Teaching a nanobody to hold the small subunit of isopropylmalate dehydratase

The target is the small subunit of 3-isopropylmalate dehydratase from Acidithiobacillus ferrooxidans, part of an enzyme of leucine biosynthesis. The sequence used here may be a single domain of it.

Target sequence: MEAFTVVEAVVAPLDRPNVDTDAIIPKQFLKTIERKGLGKHLFDAWRYLERDGKQVNNPDFVLNQPAYAGAQILLARENFGCGSSREHAPWALADYGFRAVIAPSFADIFANNCVQNGILLVRLPMDVVDHLFHEVAANPGYRLRIDLPAQEVQTMGDSRYAFPMDAGHKHKLMHGLDDIQLTLQRDNAIRVYEARRRQTAPWLFRD

The binder is a nanobody, a single antibody domain that usually meets its target through three loops, CDR1, CDR2 and CDR3.

Starting binder sequence: DVQLQASGGGSVQAGGSLRLSCVASQNIFSGNTAGWYRQVPGSQRERVALIGRSYISYAGSVEGRFTISRDNAKNSIYLQMNNLKPEDSAVYYCRAFSFFLYWGQGTQVTVSS

Folding the sequences together gives this model.
């Protein structure tokens, strides 16, 4: 998965609290085991309309607006990712092109699934999130800079907002590691240590 | 579907006042960003005022003269326009921001010298 260091991107505003996993990826799309292609089903119930038996874009839905084309940062209200656990939700977000979600709070199970799939969740105070919605509304195409090493969100007006991050989750995201790659990294460090000890203390490794 | 109805436009002399109202058919203003925009023929719509949960902002040209407010019980936002100038003449539109983006129909404001 792609490493996360600094992302500077357009912000798409999803100005609604309690966006649940059914809204993110409807259950009829959960039968696939593949992540590729799920992005076209992201927010399916809101993103598309039916006209004469054909699926068409809903022009009123925020992600179908030209101002937010290519957005990699989703701005949401409280309790994002609530409802049933669905690992397909971060898959759909990532396949669509999102790298981060900014919100005042996230459901715990959704947060764990996002780390495993390279999606950074940025928790900021409600007042800060409301200010960001204001800035995005005032300036369509508004960009933010998310600096994961520094744990800061930087606005176009040079405001800086620190966000908390678990050290283990930060490491996984910064290096693009999944659980298998993290295990291999630790195993390689053990091998390097053992090789150095064989060189400096060969009497410990007698066969 | 959500519908927004803007009203309260009209003709006034410079220095006068008007109050615009925008009524939503559903409760979409509570907890969301909403606002007023205006457009003169041949130009893009410009932001006049925005209201969020804890923030209110104005275009520089109207600050100190215009006041945006919200009444969640009536599903409405308002724009109180004081000390009106001829350059304030435009079609005014209300807008609600949600996961869908909604526009009201315009209401004409004409300010004569």
């Amino acid at each position: 998965m792609e490493a996360f260091t600094v992302v500077e991107a357009v912000v798409a505003p999803l100005d609604r609290p309690n966006v649940d996993t059914d809204a993110i990826i409807p259950k009829q799309f959960l039968k696939t085991i593949e992540r590729k292609g799920l992005g076209k089903h992201l927010f399916d119930a809101w993103r598309y309309l039916e006209r004469d038996g054909k699926q068409v874009n809903n022009p009123d839905f925020v992600l179908n607006q030209p101002a937010y084309a290519g957005a990699q940062i989703l701005l949401a209200r409280e309790n994002f990712g609530c409802g049933s656990s669905r690992e397909h939700a971060p898959w759909a977000l990532a396949d669509y092109g999102f790298r981060a979600v900014i919100a005042p709070s996230f459901a715990d199970i959704f947060a764990n699934n996002c780390v495993q799939n390279g999606i950074l969740l940025v928790r900021l105070p409600m007042d800060v999130v409301d200010h960001l919605f204001h800035e995005v509304a005032a300036n369509p195409g508004y960009r933010l800079r998310i600096d994961l090493p520094a744990q800061e969100v930087q606005t176009m007006g040079d405001s800086r907002y620190a966000f908390p991050m678990d050290a283990g989750h930060k490491h996984k995201l910064m290096h693009g590691l999944d659980d298998i790659q993290l295990t291999l990294q630790r195993d390689n460090a053990i091998r390097v240590y053992e090789a150095r000890r064989r060189q400096t203390a060969p009497w410990l490794f007698r066969d | 579907d959500v519908q927004l109805q803007a009203s309260g436009g009209g003709s006034v002399q410079a220095g006068g006042s008007l109050r615009l109202s925008c009524v939503a058919s559903q409760n979409i203003f509570s907890g969301n960003t909403a606002g007023w925009y205006r457009q003169v023929p041949g130009s893009q719509r410009e932001r006049v005022a925005l209201i969020g949960r804890s923030y209110i902002s104005y275009a520089g040209s109207v600050e100190g003269r215009f006041t945006i407010s919200r009444d969640n019980a009536k599903n409405s936002i308002y724009l109180q326009m004081n000390n009106l100038k001829p350059e304030d003449s435009a079609v005014y539109y209300c807008r609600a921001f949600s996961f869908f983006l909604y526009w009201g129909q315009g209401t004409q404001v004409t300010v004569s010298s």

Residues are numbered sequentially along each chain, not by an antibody scheme. Every structure and every outcome described here is computed; nobody has made these proteins or measured their binding.

In the modelled complex, the starting nanobody sits across loops and helices of the target. Its CDR3 lies along the target's L14, R16, W46 and the loop from N58 to Q65. There F99 and F100 supply aromatic surface, while the backbones of F99 and L101 pair with those of V62 and D60. CDR2 faces the target's helical residues: R53 and S54 sit by D130, Y55 lies against D130, H131 and H134, and S57 hydrogen-bonds to H134. From CDR1, N32 and T33 meet D15. The framework residue R47 and the CDR2 residue L50 rest on the alanines A137 and A138.

The first variant is R53I, in CDR2. R53 has a mixed neighborhood: it forms a salt bridge with the target's E78, lies against R77 and D130, and makes a backbone hydrogen bond to D130. Isoleucine is greasy and uncharged. This variant ranks worse than the starting design in predicted binding, so the start remains the current lead. I53 keeps the backbone bond and some contact with D130, but loses the salt bridge and the contact with R77. The lost charge pairing with E78 is a likely reason.

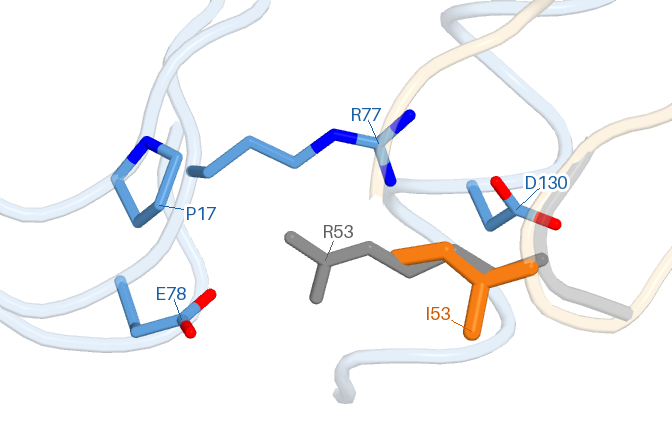
Close-up of R53I, with the old side chain in gray, the new one in orange and the target's P17, R77, E78 and D130 in blue. The close-ups each come from a single predicted structure, whose polar contacts are dashed; the text follows the consensus of the predictions, so the two can differ.

The same position is then given the opposite charge, R53E. The arginine being replaced is still the one paired with E78, with the target's positive R77 also close by. Predicted binding is greatly reduced, and the current lead stays. The model gives no trustworthy placement for this variant, so there are no new contacts to interpret. A plausible cause is repulsion, since glutamate would bring a negative charge to a spot near the acidic E78 and D130.

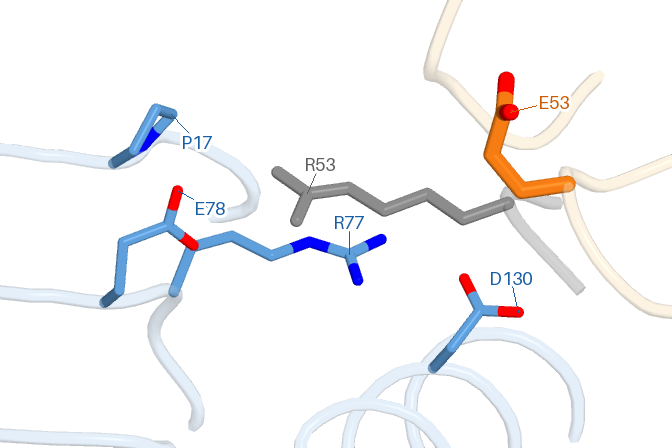
Close-up of R53E beside the target's P17, R77, E78 and D130.

One residue along, S54 is small and polar, and it hydrogen-bonds to D130, partly through its backbone. The variant S54Y puts a large aromatic side chain there. It ranks better in predicted binding and becomes the current lead. Y54 keeps the backbone bond to D130 and now also covers M126 and D127. The gain probably comes from the added contact area of the larger side chain.

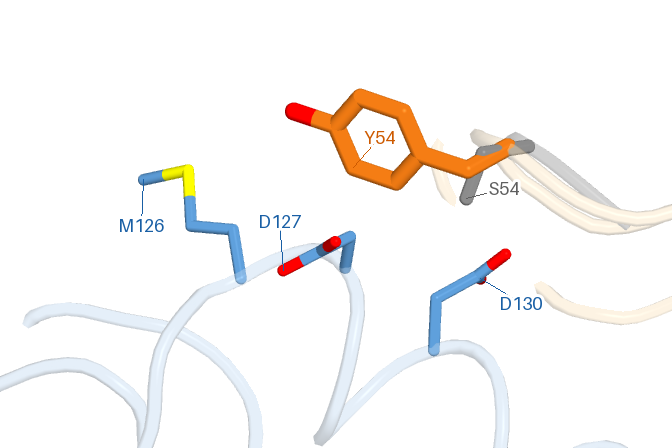
Close-up of S54Y with the target's M126, D127 and D130.

The next variant changes two CDR3 residues, F97L and F99Y. F97 rests on the target's A137, while F99 lies against L14, R16 and W46 and pairs through its backbone with V62. Predicted binding is essentially unchanged, so the pair is not carried forward. L97 reaches P13 and F133 as well as A137, and Y99 gains a hydrogen bond to R16 but loses the backbone pairing with V62. These gains and losses may offset each other, though the two mutations cannot be judged separately.

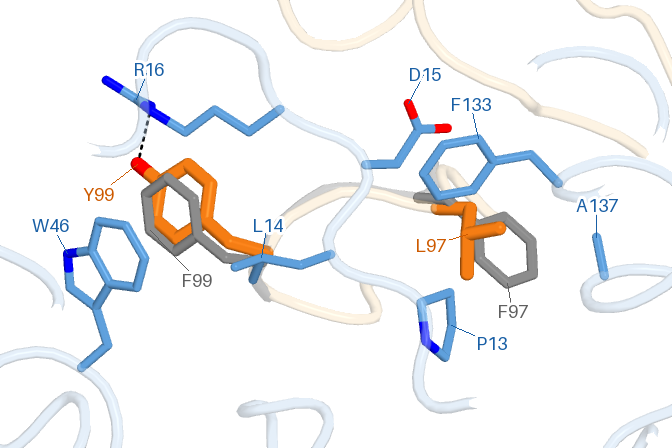
Close-up of F97L and F99Y with the target's P13, L14, D15, R16, W46, F133 and A137.

Position 99 is tested again, alone, with F99M. This swaps the rigid ring against L14, R16 and W46 for a flexible, still hydrophobic chain. The variant is expected to help, and it replaces the current lead. M99 holds on to R16, W46 and the backbone bond to V62, and it touches F61 in place of L14. Methionine's flexibility may let it settle better among these residues.

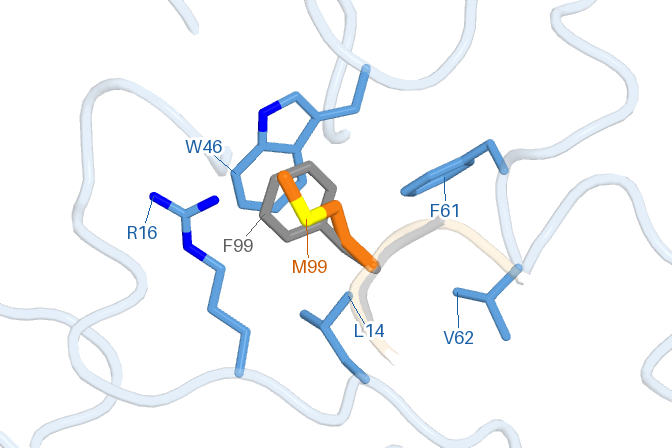
Close-up of F99M with the target's L14, R16, W46, F61 and V62.

The variant M99W asks whether a much larger aromatic would do more at the same place, where M99 now contacts R16, W46 and F61. The predicted ranking drops, and M99 is kept. W99 regains L14 and keeps the V62 pairing but gives up F61. Elsewhere, T33 loses its side-chain hydrogen bonds to D15 and R77, and the backbone bond between S98 and D15 disappears. Tryptophan's bulk may be disturbing its surroundings, which would fit the losses at a distance.

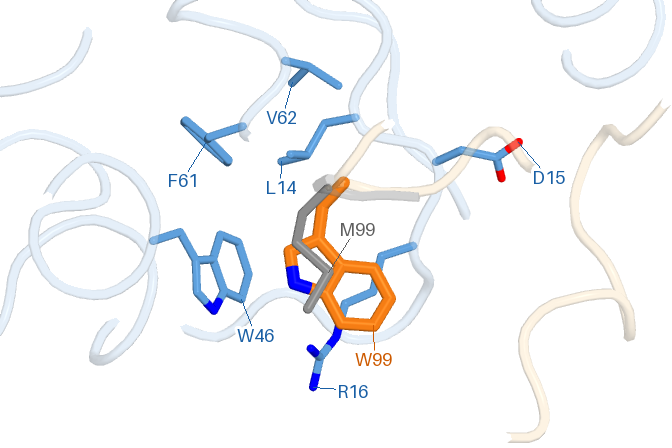
Close-up of M99W with the target's L14, D15, R16, W46, F61 and V62.

Attention moves to CDR1 with the double variant N32D and T33R. N32 lies against the target's D15; T33 hydrogen-bonds to D15 through its backbone, and to D15 and R77 as well. Predicted binding falls sharply, and the current lead stands. The binder has no dependable modelled position here, so the contacts cannot explain the loss. Charge is a reasonable suspect, because D32 would bring a negative group toward D15 and R33 a positive one toward R77, but the pair does not show which mutation matters.

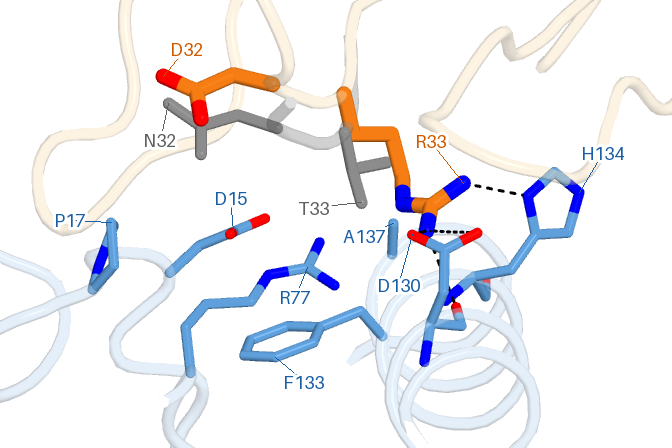
Close-up of N32D and T33R with the target's D15, P17, R77, D130, F133, H134 and A137.

Back in CDR2, another double variant combines Y55F and S57H. Y55 lies against D127, D130, H131 and H134, and S57 hydrogen-bonds to H134. Together the mutations are expected to hurt, so neither is adopted. F55 retains only D130 and H134, while H57 still touches H134 without the hydrogen bond. The framework residue Y37 also loses its hydrogen bond to the backbone of A137. Fewer polar contacts may account for the drop, but the share of each mutation is unknown.

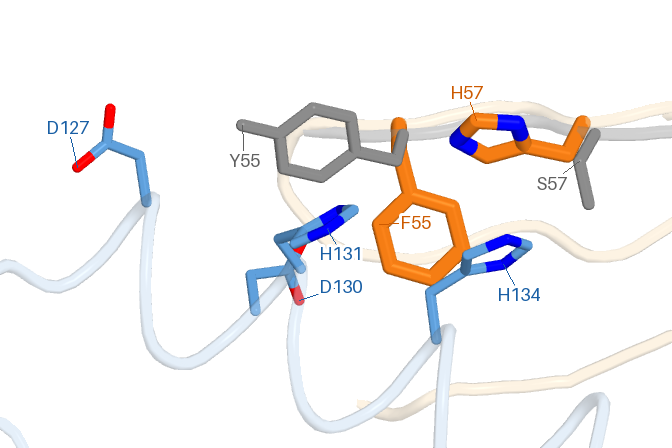
Close-up of Y55F and S57H with the target's D127, D130, H131 and H134.

Y54F removes just the hydroxyl group from the tyrosine that lies over M126, D127 and D130. Predicted binding is level with that of the current lead, which therefore stays as it is. F54 makes the same contacts, including the backbone bond to D130. This suggests that the aromatic ring, not the hydroxyl, does most of the work here.

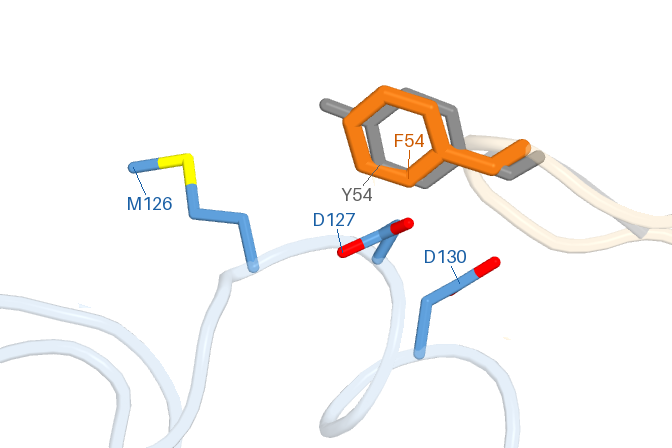
Close-up of Y54F with the target's M126, D127 and D130.

S57D gives the serine that hydrogen-bonds to H134 a negative charge. The variant ranks lower in predicted binding, and S57 remains. D57 has only marginal contact with H134, and the hydrogen bond is gone. That lost bond may contribute; any benefit from placing an acid near a histidine does not appear in the model.

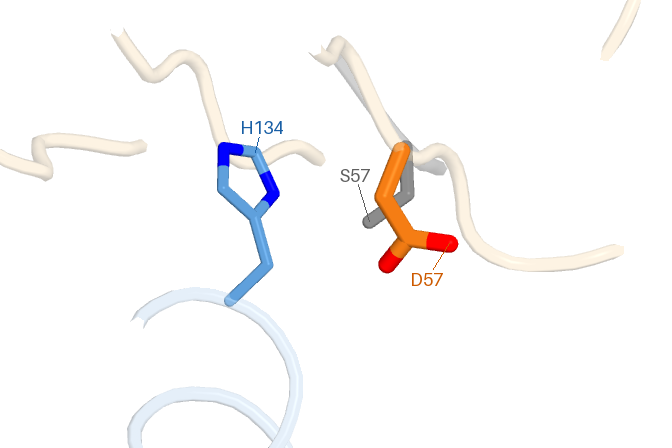
Close-up of S57D with the target's H134.

T33R now appears without its earlier partner. T33 is the small residue bonded to D15 and R77. The predicted loss is again large, and the current lead holds. This time the pose can be read: R33 forms a salt bridge with D130, hydrogen-bonds to H134 and lies against F133, yet it sits close to the like-charged R77. The bonds of T33 to D15 are gone, as are those from S98 to D15 and from Y37 to A137. The new attractions apparently do not repay the crowding, the repulsion and the lost bonds. T33R alone is thus enough to cause a severe predicted loss, whatever N32D adds.

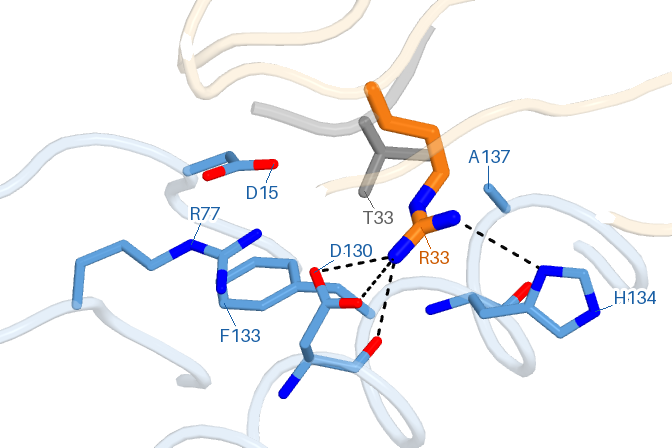
Close-up of T33R with the target's D15, R77, D130, F133, H134 and A137.

The next variant joins S57G in CDR2 to F100Y in CDR3. S57 has its hydrogen bond to H134, and F100 lies against W46, D60 and F61. Predicted binding is improved, and both mutations enter the current lead. G57 scarcely meets H134, while Y100 keeps all of its predecessor's contacts and adds N58. F97 also gains P13. Tyrosine, both aromatic and polar, suits a patch that mixes W46 and F61 with N58 and D60, but the pair does not reveal which mutation brings the benefit.

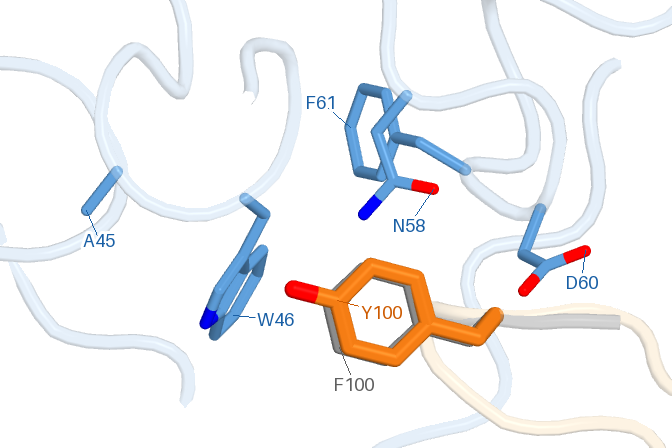
Close-up of F100Y with the target's A45, W46, N58, D60 and F61.

Two lysines follow, R53K and G57K. R53 still holds its salt bridge with E78 and its backbone bond to D130, and G57 has little contact with anything. The double variant is predicted to bind less well, so R53 and G57 stay. K53 keeps the backbone bond but not the salt bridge with E78, while K57 forms a new one with E135. Exchanging one salt bridge for another does not pay here, perhaps because the pairing with E78 is the more valuable, though the mutations were not separated.

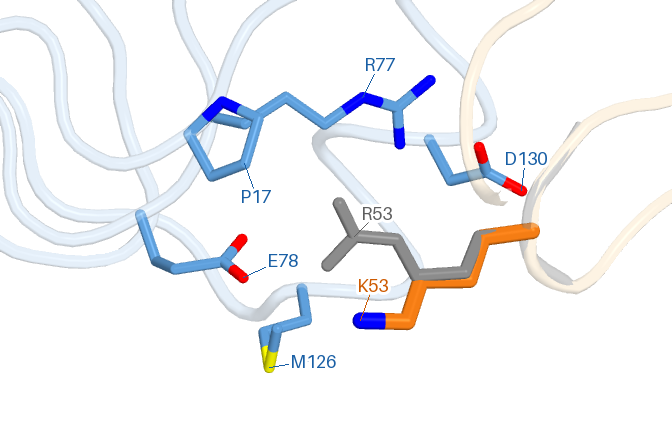
Close-up of R53K with the target's P17, R77, E78, M126 and D130.

G31E and Y100N are tried together. G31, in CDR1, lies at the edge of D15 and R77, with little contact; Y100 covers W46, N58, D60 and F61. The predicted ranking hardly moves, and the current lead is retained. N100 drops W46 but hydrogen-bonds to N58 and to the backbone of F61, while E31 comes near the like-charged E78. Hydrogen bonds may be making up for the lost aromatic contact, but with two mutations this remains uncertain.

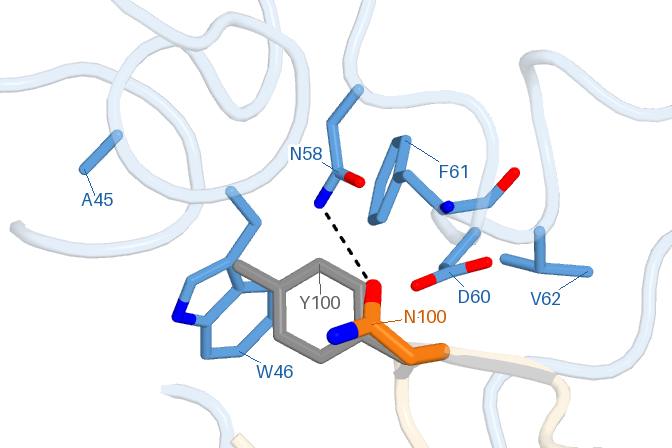
Close-up of Y100N with the target's A45, W46, N58, D60, F61 and V62.

The next variant pairs Y54H with Y100R. Y54 lies over M126, D127 and D130, and Y100 over W46, N58, D60 and F61. Predicted binding is much reduced, and both tyrosines stay. H54 loses only M126, but R100 is left with D60 alone. Contacts also vanish between F97 and P13, M99 and R16, and L101 and V62. Trading an aromatic for a charged chain beside W46 and F61 is the likelier problem, though the pair leaves this unproven.

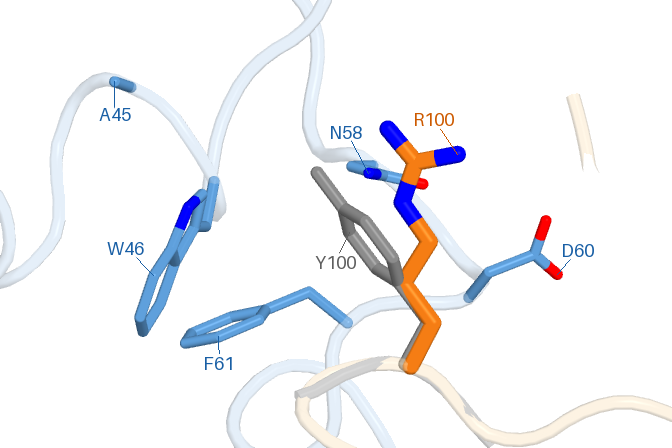
Close-up of Y100R with the target's A45, W46, N58, D60 and F61.

The best design overall therefore carries S54Y, S57G, F99M and F100Y, and it ranks far better than the start in predicted binding.

Best binder sequence: DVQLQASGGGSVQAGGSLRLSCVASQNIFSGNTAGWYRQVPGSQRERVALIGRYYIGYAGSVEGRFTISRDNAKNSIYLQMNNLKPEDSAVYYCRAFSMYLYWGQGTQVTVSS

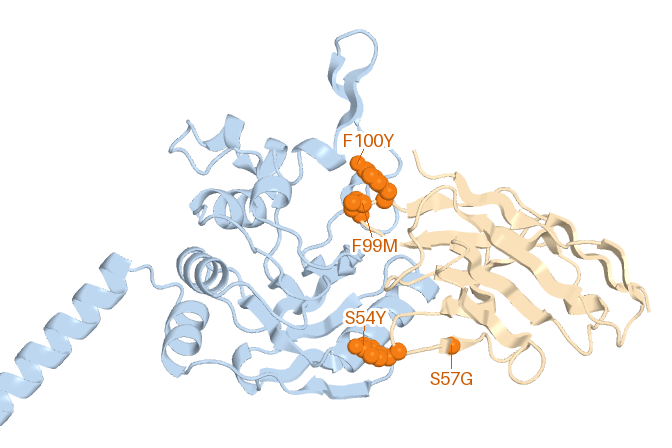
The whole complex of the best design, with the target in pale blue, the binder in pale orange and the side chains that differ from the start as orange spheres.

What does this target want from a binder? The predictions favor arginine at 53, where it can pair with E78: isoleucine and glutamate each lower the ranking, and lysine does so alongside G57K. At 54 they favor a flat aromatic over M126, D127 and D130, with tyrosine and phenylalanine equivalent. At 99 a flexible, medium-sized hydrophobic such as methionine ranks above both phenylalanine and tryptophan. At 100, tyrosine belongs to the best design and asparagine may be tolerated, while arginine appears in a variant that falls far behind.

Position 33 should stay small, as threonine is, since arginine there is costly near R77. At 57, aspartate hurts, and histidine and lysine occur only in pairs that rank lower. Glycine sits in the best design, but its own effect is unknown. F97 tolerates leucine at least alongside F99Y, which fits its greasy surroundings of P13 and A137. N32, L50, S98 and L101 also make contacts in the best design, but no variant tests them alone, so keeping them is only the cautious choice. Above all, the predictions advise against adding charge without checking its neighbors: a new salt bridge did not rescue T33R, nor the pair R53K and G57K.